Designing a minibinder against an EVE domain protein

A tryptophan sits on a helix at the binding site of this target, an EVE domain-containing protein from Sphingomonadales. Small side chains surround it, and nearby loops supply histidines and positive charges. The binder has 65 residues, with two helices joined by a loop. All structures and binding outcomes here are computed predictions, not measurements.

Target sequence: MDIYVFASSTLTNIWAGVGSKTWAVSRMEAGSPQEKGRRTKARKMPVGALGILYSSEDKALTVPFIVHSKPDENAEVAHIWPEKWVLPFRIKPLGNPHARMTIEQAKAKLPSFKNGQPFNNLFRVRADFAFQTSQILPDDWAILIEELAN

Starting binder: MSRRVRRALRKAERSLKRFIRTFRRLLKNGEFRDDEDIIAFRQTIPDFKEFLEEKVRKVAEEDAR

Structure prediction before any mutation:
């Protein structure tokens, strides 16, 4: 099954995104192939898609969520986070950032890691992978929801 | 209190102040969709404070070893 994984370098930004029910991504160089590719992937993300946040500060998955709006290609967000972000979309958080599953916990608990594959093979957690899908087993998602949803 | 713990405490205080300022700005500018969203964000403030206190407490425990 496909899910969307979004990374943040700080826990404060995760808490603000959850509180505002909004997520967004970093600006890329205008007109670059990377920026155009990101816009194309953002347009493909449907309302109702499943997502999860990743904290690079804690090296942990947190806050599963449902996508509640299409990304806005014409918007900047400067009022939620200290930095300016683009492609904002609404989320329905399914959990609280207090609940976290570290990389080590994920490797121990998720069925997809029984064969010893690297965490980054399964979860697309780099910032330049924003709006890419991560393919996981339904049983991986079931465990993530059991541990991280409230 | 050690220099490391003092630094962690100051970082936590700045993070909380910024988070509360974000809430006030969203409220002042009418950027919440409805009252349910206002209530939900307000309810995260004490949770975030508790989370920051736990992180400072862990630094203090490590420093005391």
């Amino acid at each position: 099954m496909d899910i969307y994984v979004f990374a943040s370098s700080t826990l404060t930004n995760i808490w603000a995104g959850v509180g505002s029910k909004t997520w967004a991504v970093s600006r890329m160089e205008a007109g670059s192939p990377q920026e155009k590719g990101r816009r194309t992937k953002a347009r493909k993300m449907p309302v109702g898609a499943l997502g999860i946040l990743y904290s690079s500060e804690d090296k942990a998955l947190t806050v599963p969520f449902i996508v509640h709006s299409k990304p806005d290609e014409n918007a900047e967000v400067a009022h939620i986070w200290p930095e300016k972000w683009v492609l904002p979309f609404r989320i329905k958080p399914l959990g609280n950032p207090h609940a976290r599953m570290t990389i080590e916990q994920a490797k121990a608990k998720l069925p997809s890691f029984k064969n010893g594959q690297p965490f980054n093979n399964l979860f697309r957690v780099r910032a330049d992978f924003a709006f890419q899908t991560s393919q996981i087993l339904p049983d991986d998602w079931a465990i993530l929801i059991e541990e991280l949803a409230n | 209190m050690s220099r490391r713990v003092r630094r962690a405490l100051r970082k936590a205080e700045r993070s909380l102040k910024r988070f509360i300022r974000t809430f006030r700005r969203l409220l002042k500018n009418g950027e919440f969709r409805d009252d349910e969203d206002i209530i939900a964000f307000r309810q995260t403030i004490p949770d975030f404070k508790e989370f920051l206190e736990e992180k400072v407490r862990k630094v203090a425990e490590e420093d005391a070893r």

At the start, the binder's first helix runs past target W15, A16 and the loop from H79 to P82. Its second helix stretches from target K21 across W15 to L11, H98 and R100, and its connecting loop lies near target H79 and R90. Every mutation is in the binder, and each candidate is built from, and compared with, the best design so far.

The first candidate, K11->Y + R33->L + F41->R, replaces a lysine grazing target E57, an arginine against R90 and a phenylalanine lying over G19 and S20. It ranks worse and is dropped. The model finds no reliable placement for it. Arginine may be a poor substitute for a flat ring over such small residues, though any of the three mutations could be responsible.

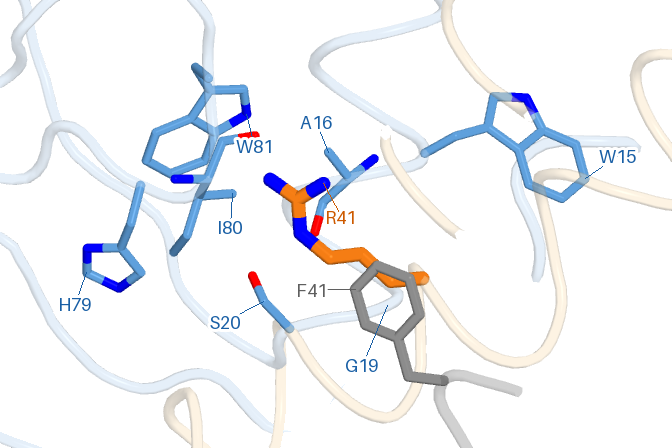
F41->R laid onto the earlier pose near target W15, G19 and S20, with the old side chain gray, the new one orange and target residues blue. In every panel, a dashed line is a polar contact in that particular model; the text counts only contacts that most of the models share.

S15->D + R18->Q alters the first helix, where the serine skims target T12 and the arginine rests on P82. Predicted binding is improved, and both mutations are carried forward. Binder D15 and Q18 only brush T12, with Q18 also near P82, so the contacts do not explain the gain.

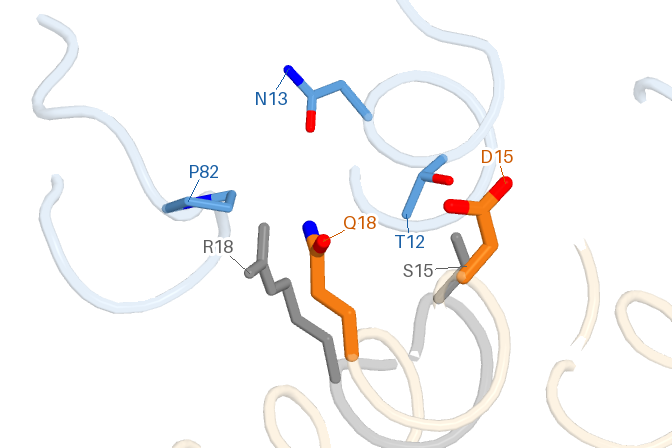
R18->Q and S15->D beside target T12, N13 and P82.

In L26->Q + F51->S, the leucine normally meets target H79, while the second-helix phenylalanine nestles among L11, W15, P97, H98 and R100. The candidate ranks far worse. No convincing complex emerges, plausibly because serine cannot fill the space the ring leaves, although losing the leucine may also matter.

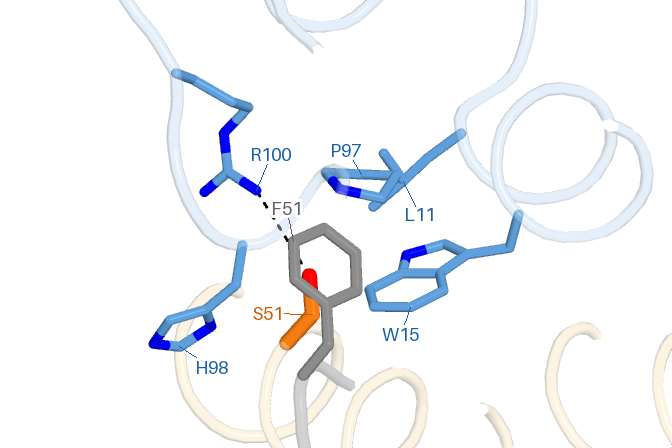
F51->S among target L11, W15, P97, H98 and R100.

F19->V + F32->L exchanges a first-helix ring lying against target W15 and A16, and a loop ring with no lasting target contact. Predicted binding is essentially unchanged, and neither mutation is kept. Binder V19 and D15 now lean on target T12, and Q18 hydrogen-bonds to it, while L32 stays clear. These contacts may offset the loss of the F19 ring.

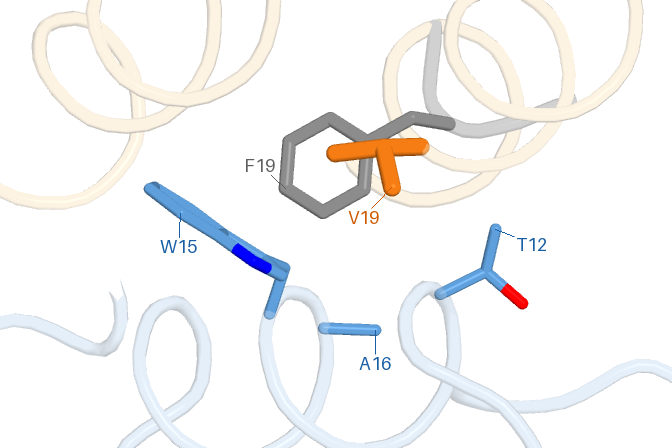
F19->V with target T12, W15 and A16.

A40->D puts an acid on the second helix, in place of an alanine with no regular partner on the target. It ranks far better and is adopted. Binder D40 lies against target K21 and forms a salt bridge with it. As the only mutation, it earns the credit, probably because it adds a second negative charge beside a lysine already paired with binder D37.

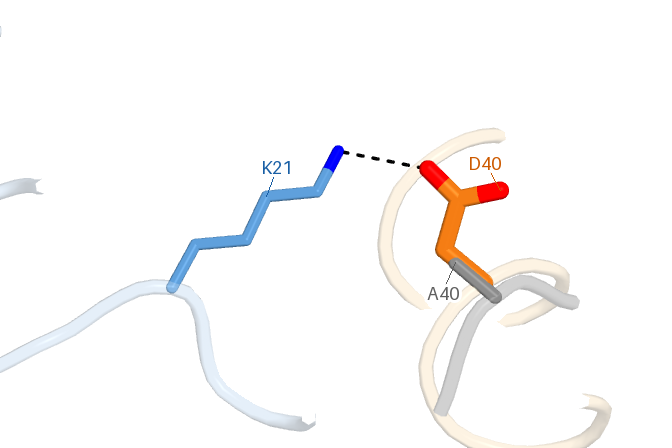
A40->D next to target K21.

Next, L26->Q + F48->R changes a leucine touching target H79 and I80 and a second-helix phenylalanine seated on T12 and W15. Predicted binding is sharply reduced. The binder has no dependable pose. Burying a charge against the tryptophan would likely be costly, but that effect cannot be separated from the leucine's replacement.

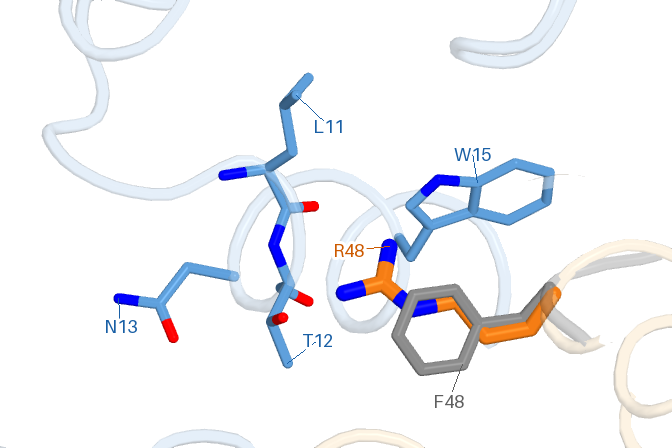
F48->R overlaid on the earlier pose, with target L11, T12, N13 and W15.

D47->Y + F48->Y + F51->Q reworks second-helix residues that all touch target W15, with D47 also making a backbone hydrogen bond to H98. This ranks far worse. The binder shifts: Y47 rests on target H98, Y48 only grazes L11, T12 and W15, and Q51 has no lasting contact. Binder D40 also loses its packing against target K21, suggesting that disruption around the tryptophan spreads along the helix.

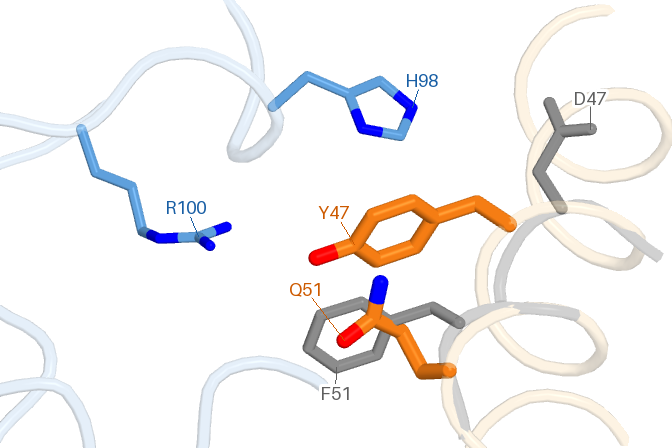
F51->Q and D47->Y near target H98 and R100, with the old binder laid onto the new pose.

F19->K + F51->I replaces the ring on target W15 and A16 and the ring between L11, W15 and the H98 loop. The pair is predicted to impair binding severely, and the model cannot settle on a placement. Isoleucine is hydrophobic but may lack the ring's reach, while lysine brings a charge to a nonpolar patch.

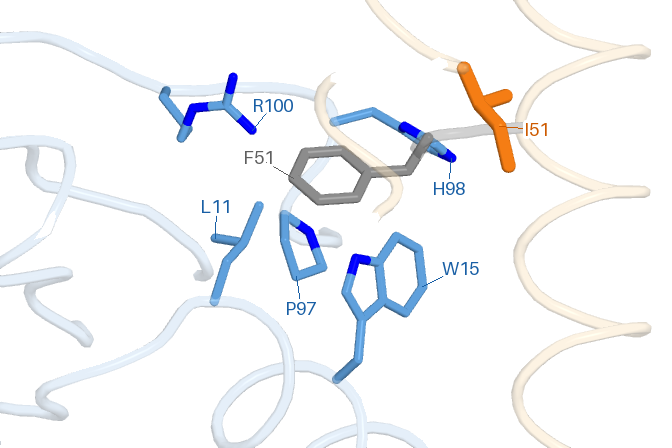
F51->I with target L11, W15, P97, H98 and R100.

With F41->Y + F48->R + E54->D, the affected contacts are target G19 and S20, then T12 and W15, and a faint one with H98. The candidate ranks far worse and yields no trustworthy pose. Both candidates with arginine at binder position 48 fare alike, which casts suspicion on it without isolating it.

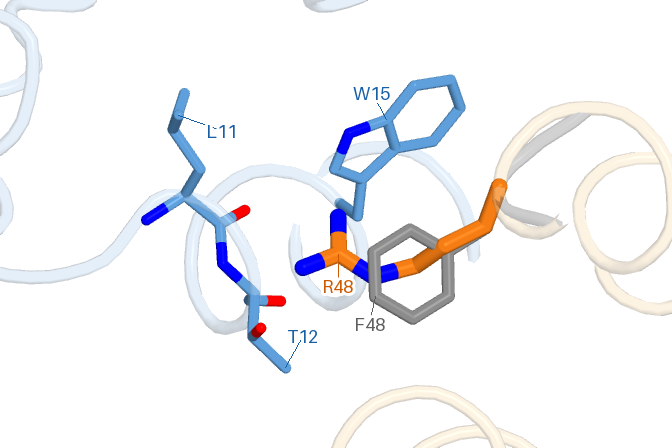
F48->R placed on the earlier pose beside target L11, T12 and W15.

R25->S shortens a first-helix arginine that lies along target H79 and hydrogen-bonds to its backbone. The ranking hardly moves, so arginine stays. Serine makes its own hydrogen bond to H79, and binder N29 settles against that histidine, so a long positive side chain seems dispensable here.

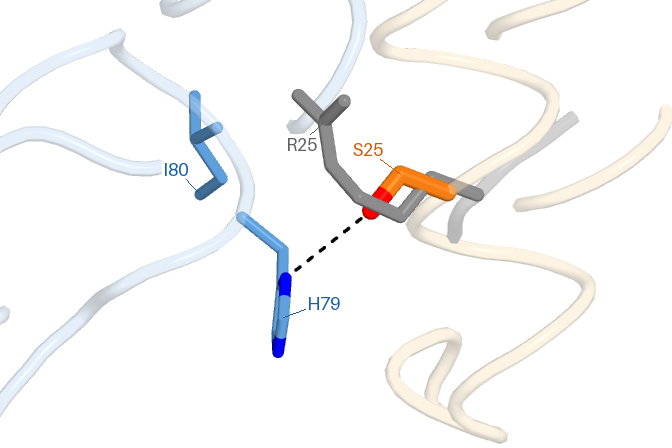
R25->S beside target H79 and I80.

F19->V + T22->A + R33->E changes the ring on target W15 and A16, a threonine on I80, and the loop arginine beside the similarly charged R90. It is predicted to improve binding, and all three mutations are retained. Binder E33 forms a salt bridge with target R90, A22 still meets I80, and V19 lightly touches T12 and A16. Binder D15 also gains a hydrogen bond to target T12, and binder K11 a salt bridge to target E57. Turning repulsion into attraction at R90 is a likely contributor, though it is never tested alone.

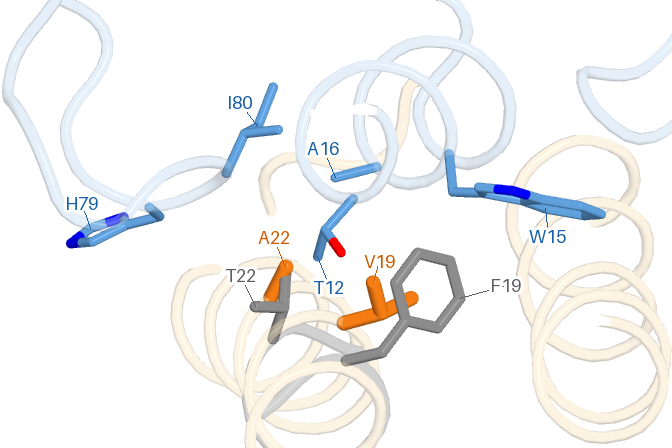
F19->V and T22->A with target T12, W15, A16, H79 and I80.

E13->K + P46->K places a lysine on each helix, at positions that make no sustained contact with the target. It ranks better, and both are carried forward. Neither lysine engages the target. Binder V19 sits more firmly on target A16, while binder K11 loses its salt bridge and E33 its close packing on target R90. These changes offer no clear explanation.

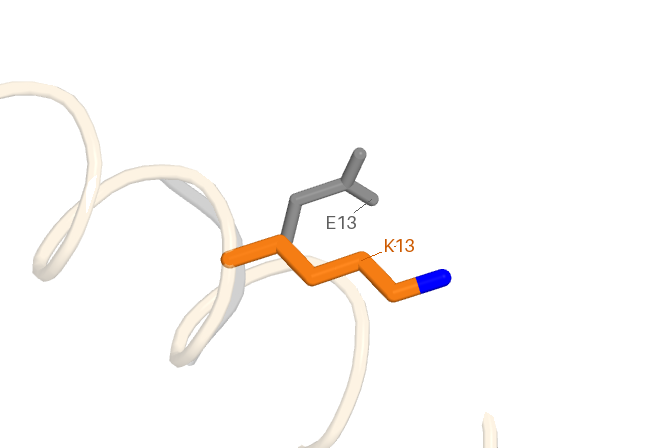
E13->K, with no target residue close enough to draw.

Q18->L + A22->I + F48->V replaces a glutamine that now hydrogen-bonds to target N13 and touches T12 and P82, the alanine on I80, and the ring on T12 and W15. Predicted binding is greatly reduced. Binder L18 keeps its packing but cannot make the hydrogen bond, I22 stays on target I80, and V48 reaches only W15. The lost polar contact and the smaller side chain at 48 may both contribute.

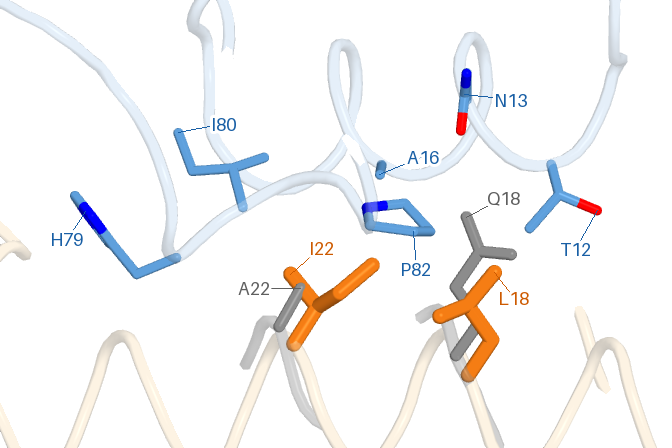
Q18->L and A22->I near target T12, N13, I80 and P82.

D15->Q + Q18->A + F41->T alters the binder's hydrogen-bond partners for target T12 and N13, along with the ring over G19 and S20. The result ranks far worse. The binder sits differently, with Q15 on target A16 and hydrogen-bonded to the I80 backbone, while A18 and T41 make only glancing contacts. The smaller side chains may be unable to hold the earlier arrangement.

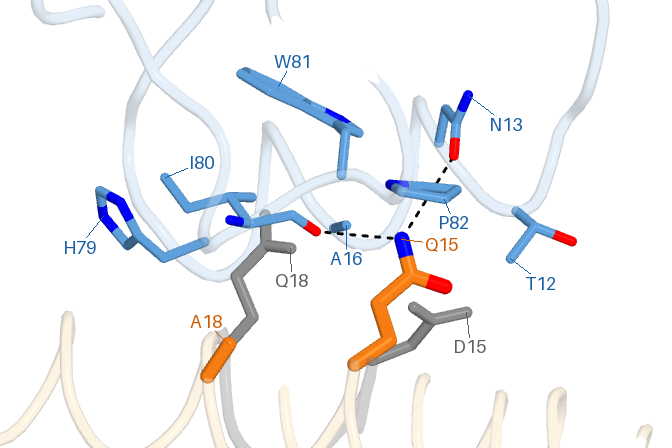
D15->Q and Q18->A near target T12, N13, A16 and I80, with the old binder laid onto the new pose.

In Q18->I + V19->W + F51->D, the outgoing residues are the glutamine bonded to target N13, the valine on A16, and the ring among L11, W15, H98 and R100. A large reduction in binding is predicted, with no well-defined complex. Aspartate probably suits the nonpolar surfaces of L11 and W15 poorly, even with R100 nearby, and the added tryptophan may crowd the target helix.

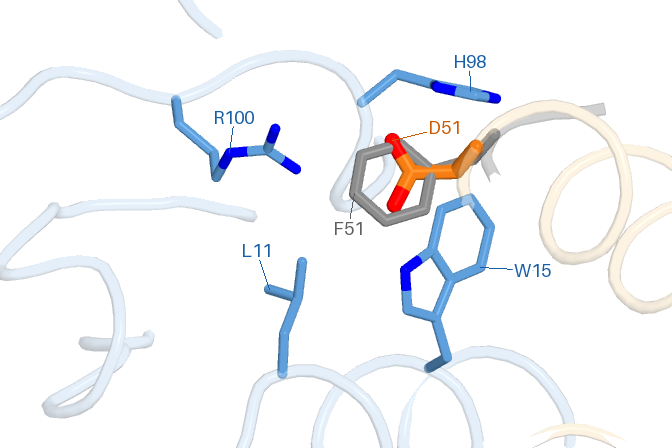
F51->D amid target L11, W15, H98 and R100.

D15->Q alone swaps the aspartate that touches and hydrogen-bonds to target T12. Predicted binding is about the same, and aspartate is retained. Glutamine preserves the hydrogen bond, so the negative charge appears unnecessary. The earlier loss involving this mutation therefore probably depends on Q18->A, F41->T or both.

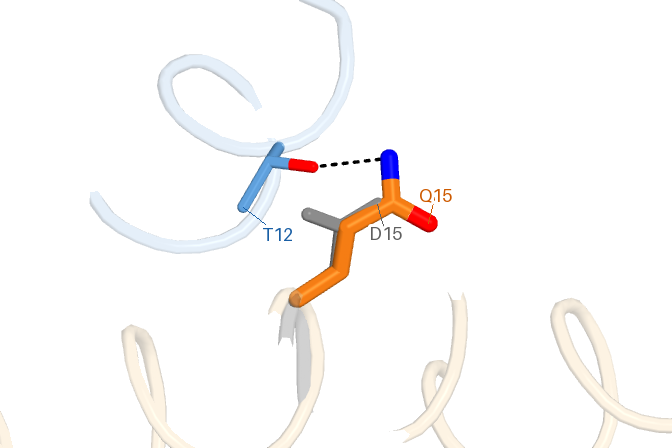
D15->Q beside target T12.

F48->N + F51->S substitutes small polar residues for both second-helix rings on target W15. The candidate ranks far worse and cannot be placed with confidence. Both mutations affect the same patch, supporting the inference that covering the tryptophan and its neighbours anchors the binder.

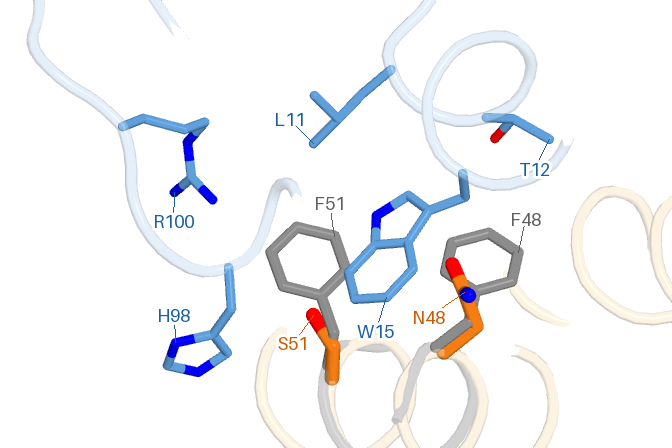
F48->N and F51->S on the earlier pose, with target L11, T12, W15, H98 and R100.

D15->W + D37->N replaces two acids, one hydrogen-bonded to target T12 and the other salt-bridged to K21 and R90. Predicted binding falls steeply, and no reliable pose remains. Asparagine cannot form those salt bridges, and tryptophan may be too bulky beside T12. Either could account for the loss.

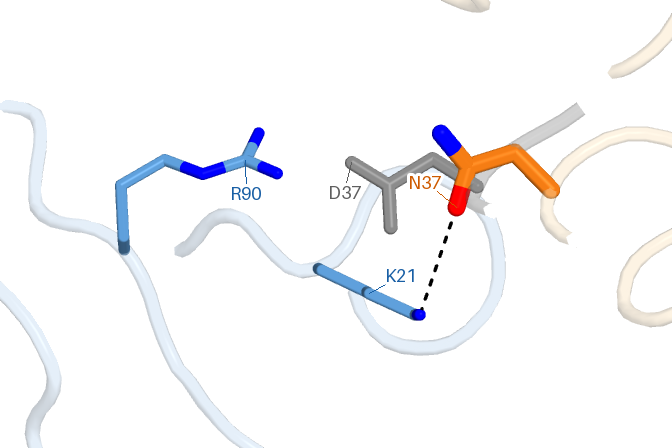
D37->N with target K21 and R90.

D15->G + F48->L + F51->M removes the side chain bonded to target T12 and exchanges the rings on W15 for nonaromatic hydrophobic residues. It ranks far worse, with the binder's position left uncertain. Hydrophobicity alone may not replace the rings' shape, although glycine could also loosen the first helix.

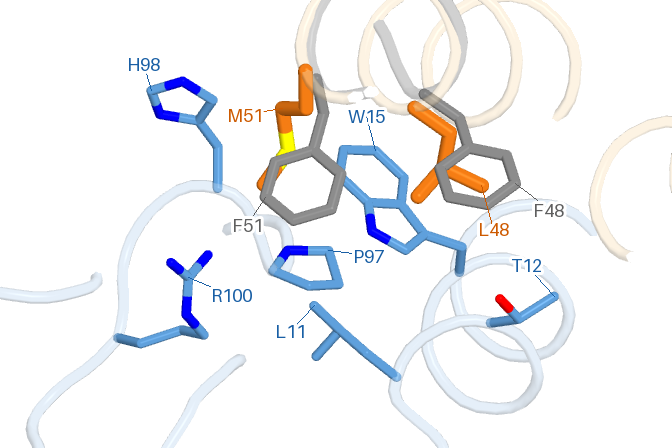
F51->M and F48->L superimposed on the earlier pose near target L11, T12, W15, H98 and R100.

The best design overall carries S15->D + R18->Q + A40->D + F19->V + T22->A + R33->E + E13->K + P46->K. It ranks far better than the start, and its interface is predicted with confidence.

Final binder: MSRRVRRALRKAKRDLKQVIRAFRRLLKNGEFEDDEDIIDFRQTIKDFKEFLEEKVRKVAEEDAR

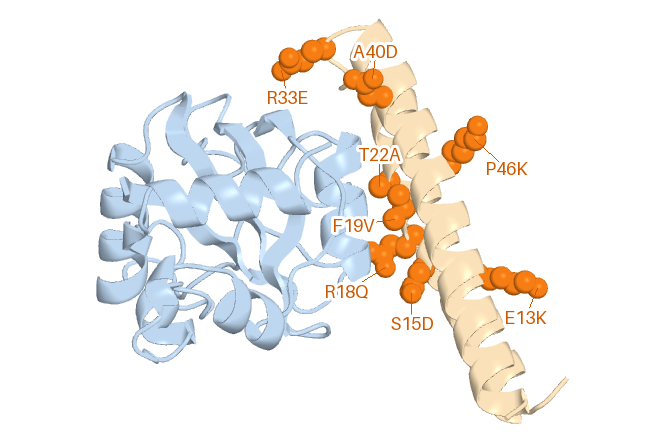
The whole final complex, with the target pale blue, the binder pale orange and side chains that differ from the start as orange spheres.

The predictions favor a binder that pairs aromatic packing with complementary charge. Phenylalanines at binder positions 48 and 51 cover target W15 and its neighbours, and another at 41 lies over G19 and S20. Acids at binder positions 33, 37 and 40 face target K21 and R90, with the clearest evidence for D40. On the first helix, the favored design has polar side chains at 15 and 18 to hydrogen-bond with target T12 and N13, and modest hydrophobic ones at 19, 22 and 26 against A16 and I80. Binder position 15 tolerates glutamine, and 25 tolerates serine.

The predictions argue against placing positive charge beside target R90, neutralizing the binder's acidic patch, or making its three interface phenylalanines smaller, polar or charged. These cautions rest on combined mutations, but every candidate that alters binder F41, F48 or F51 ranks worse, even when the replacements are aromatic or hydrophobic.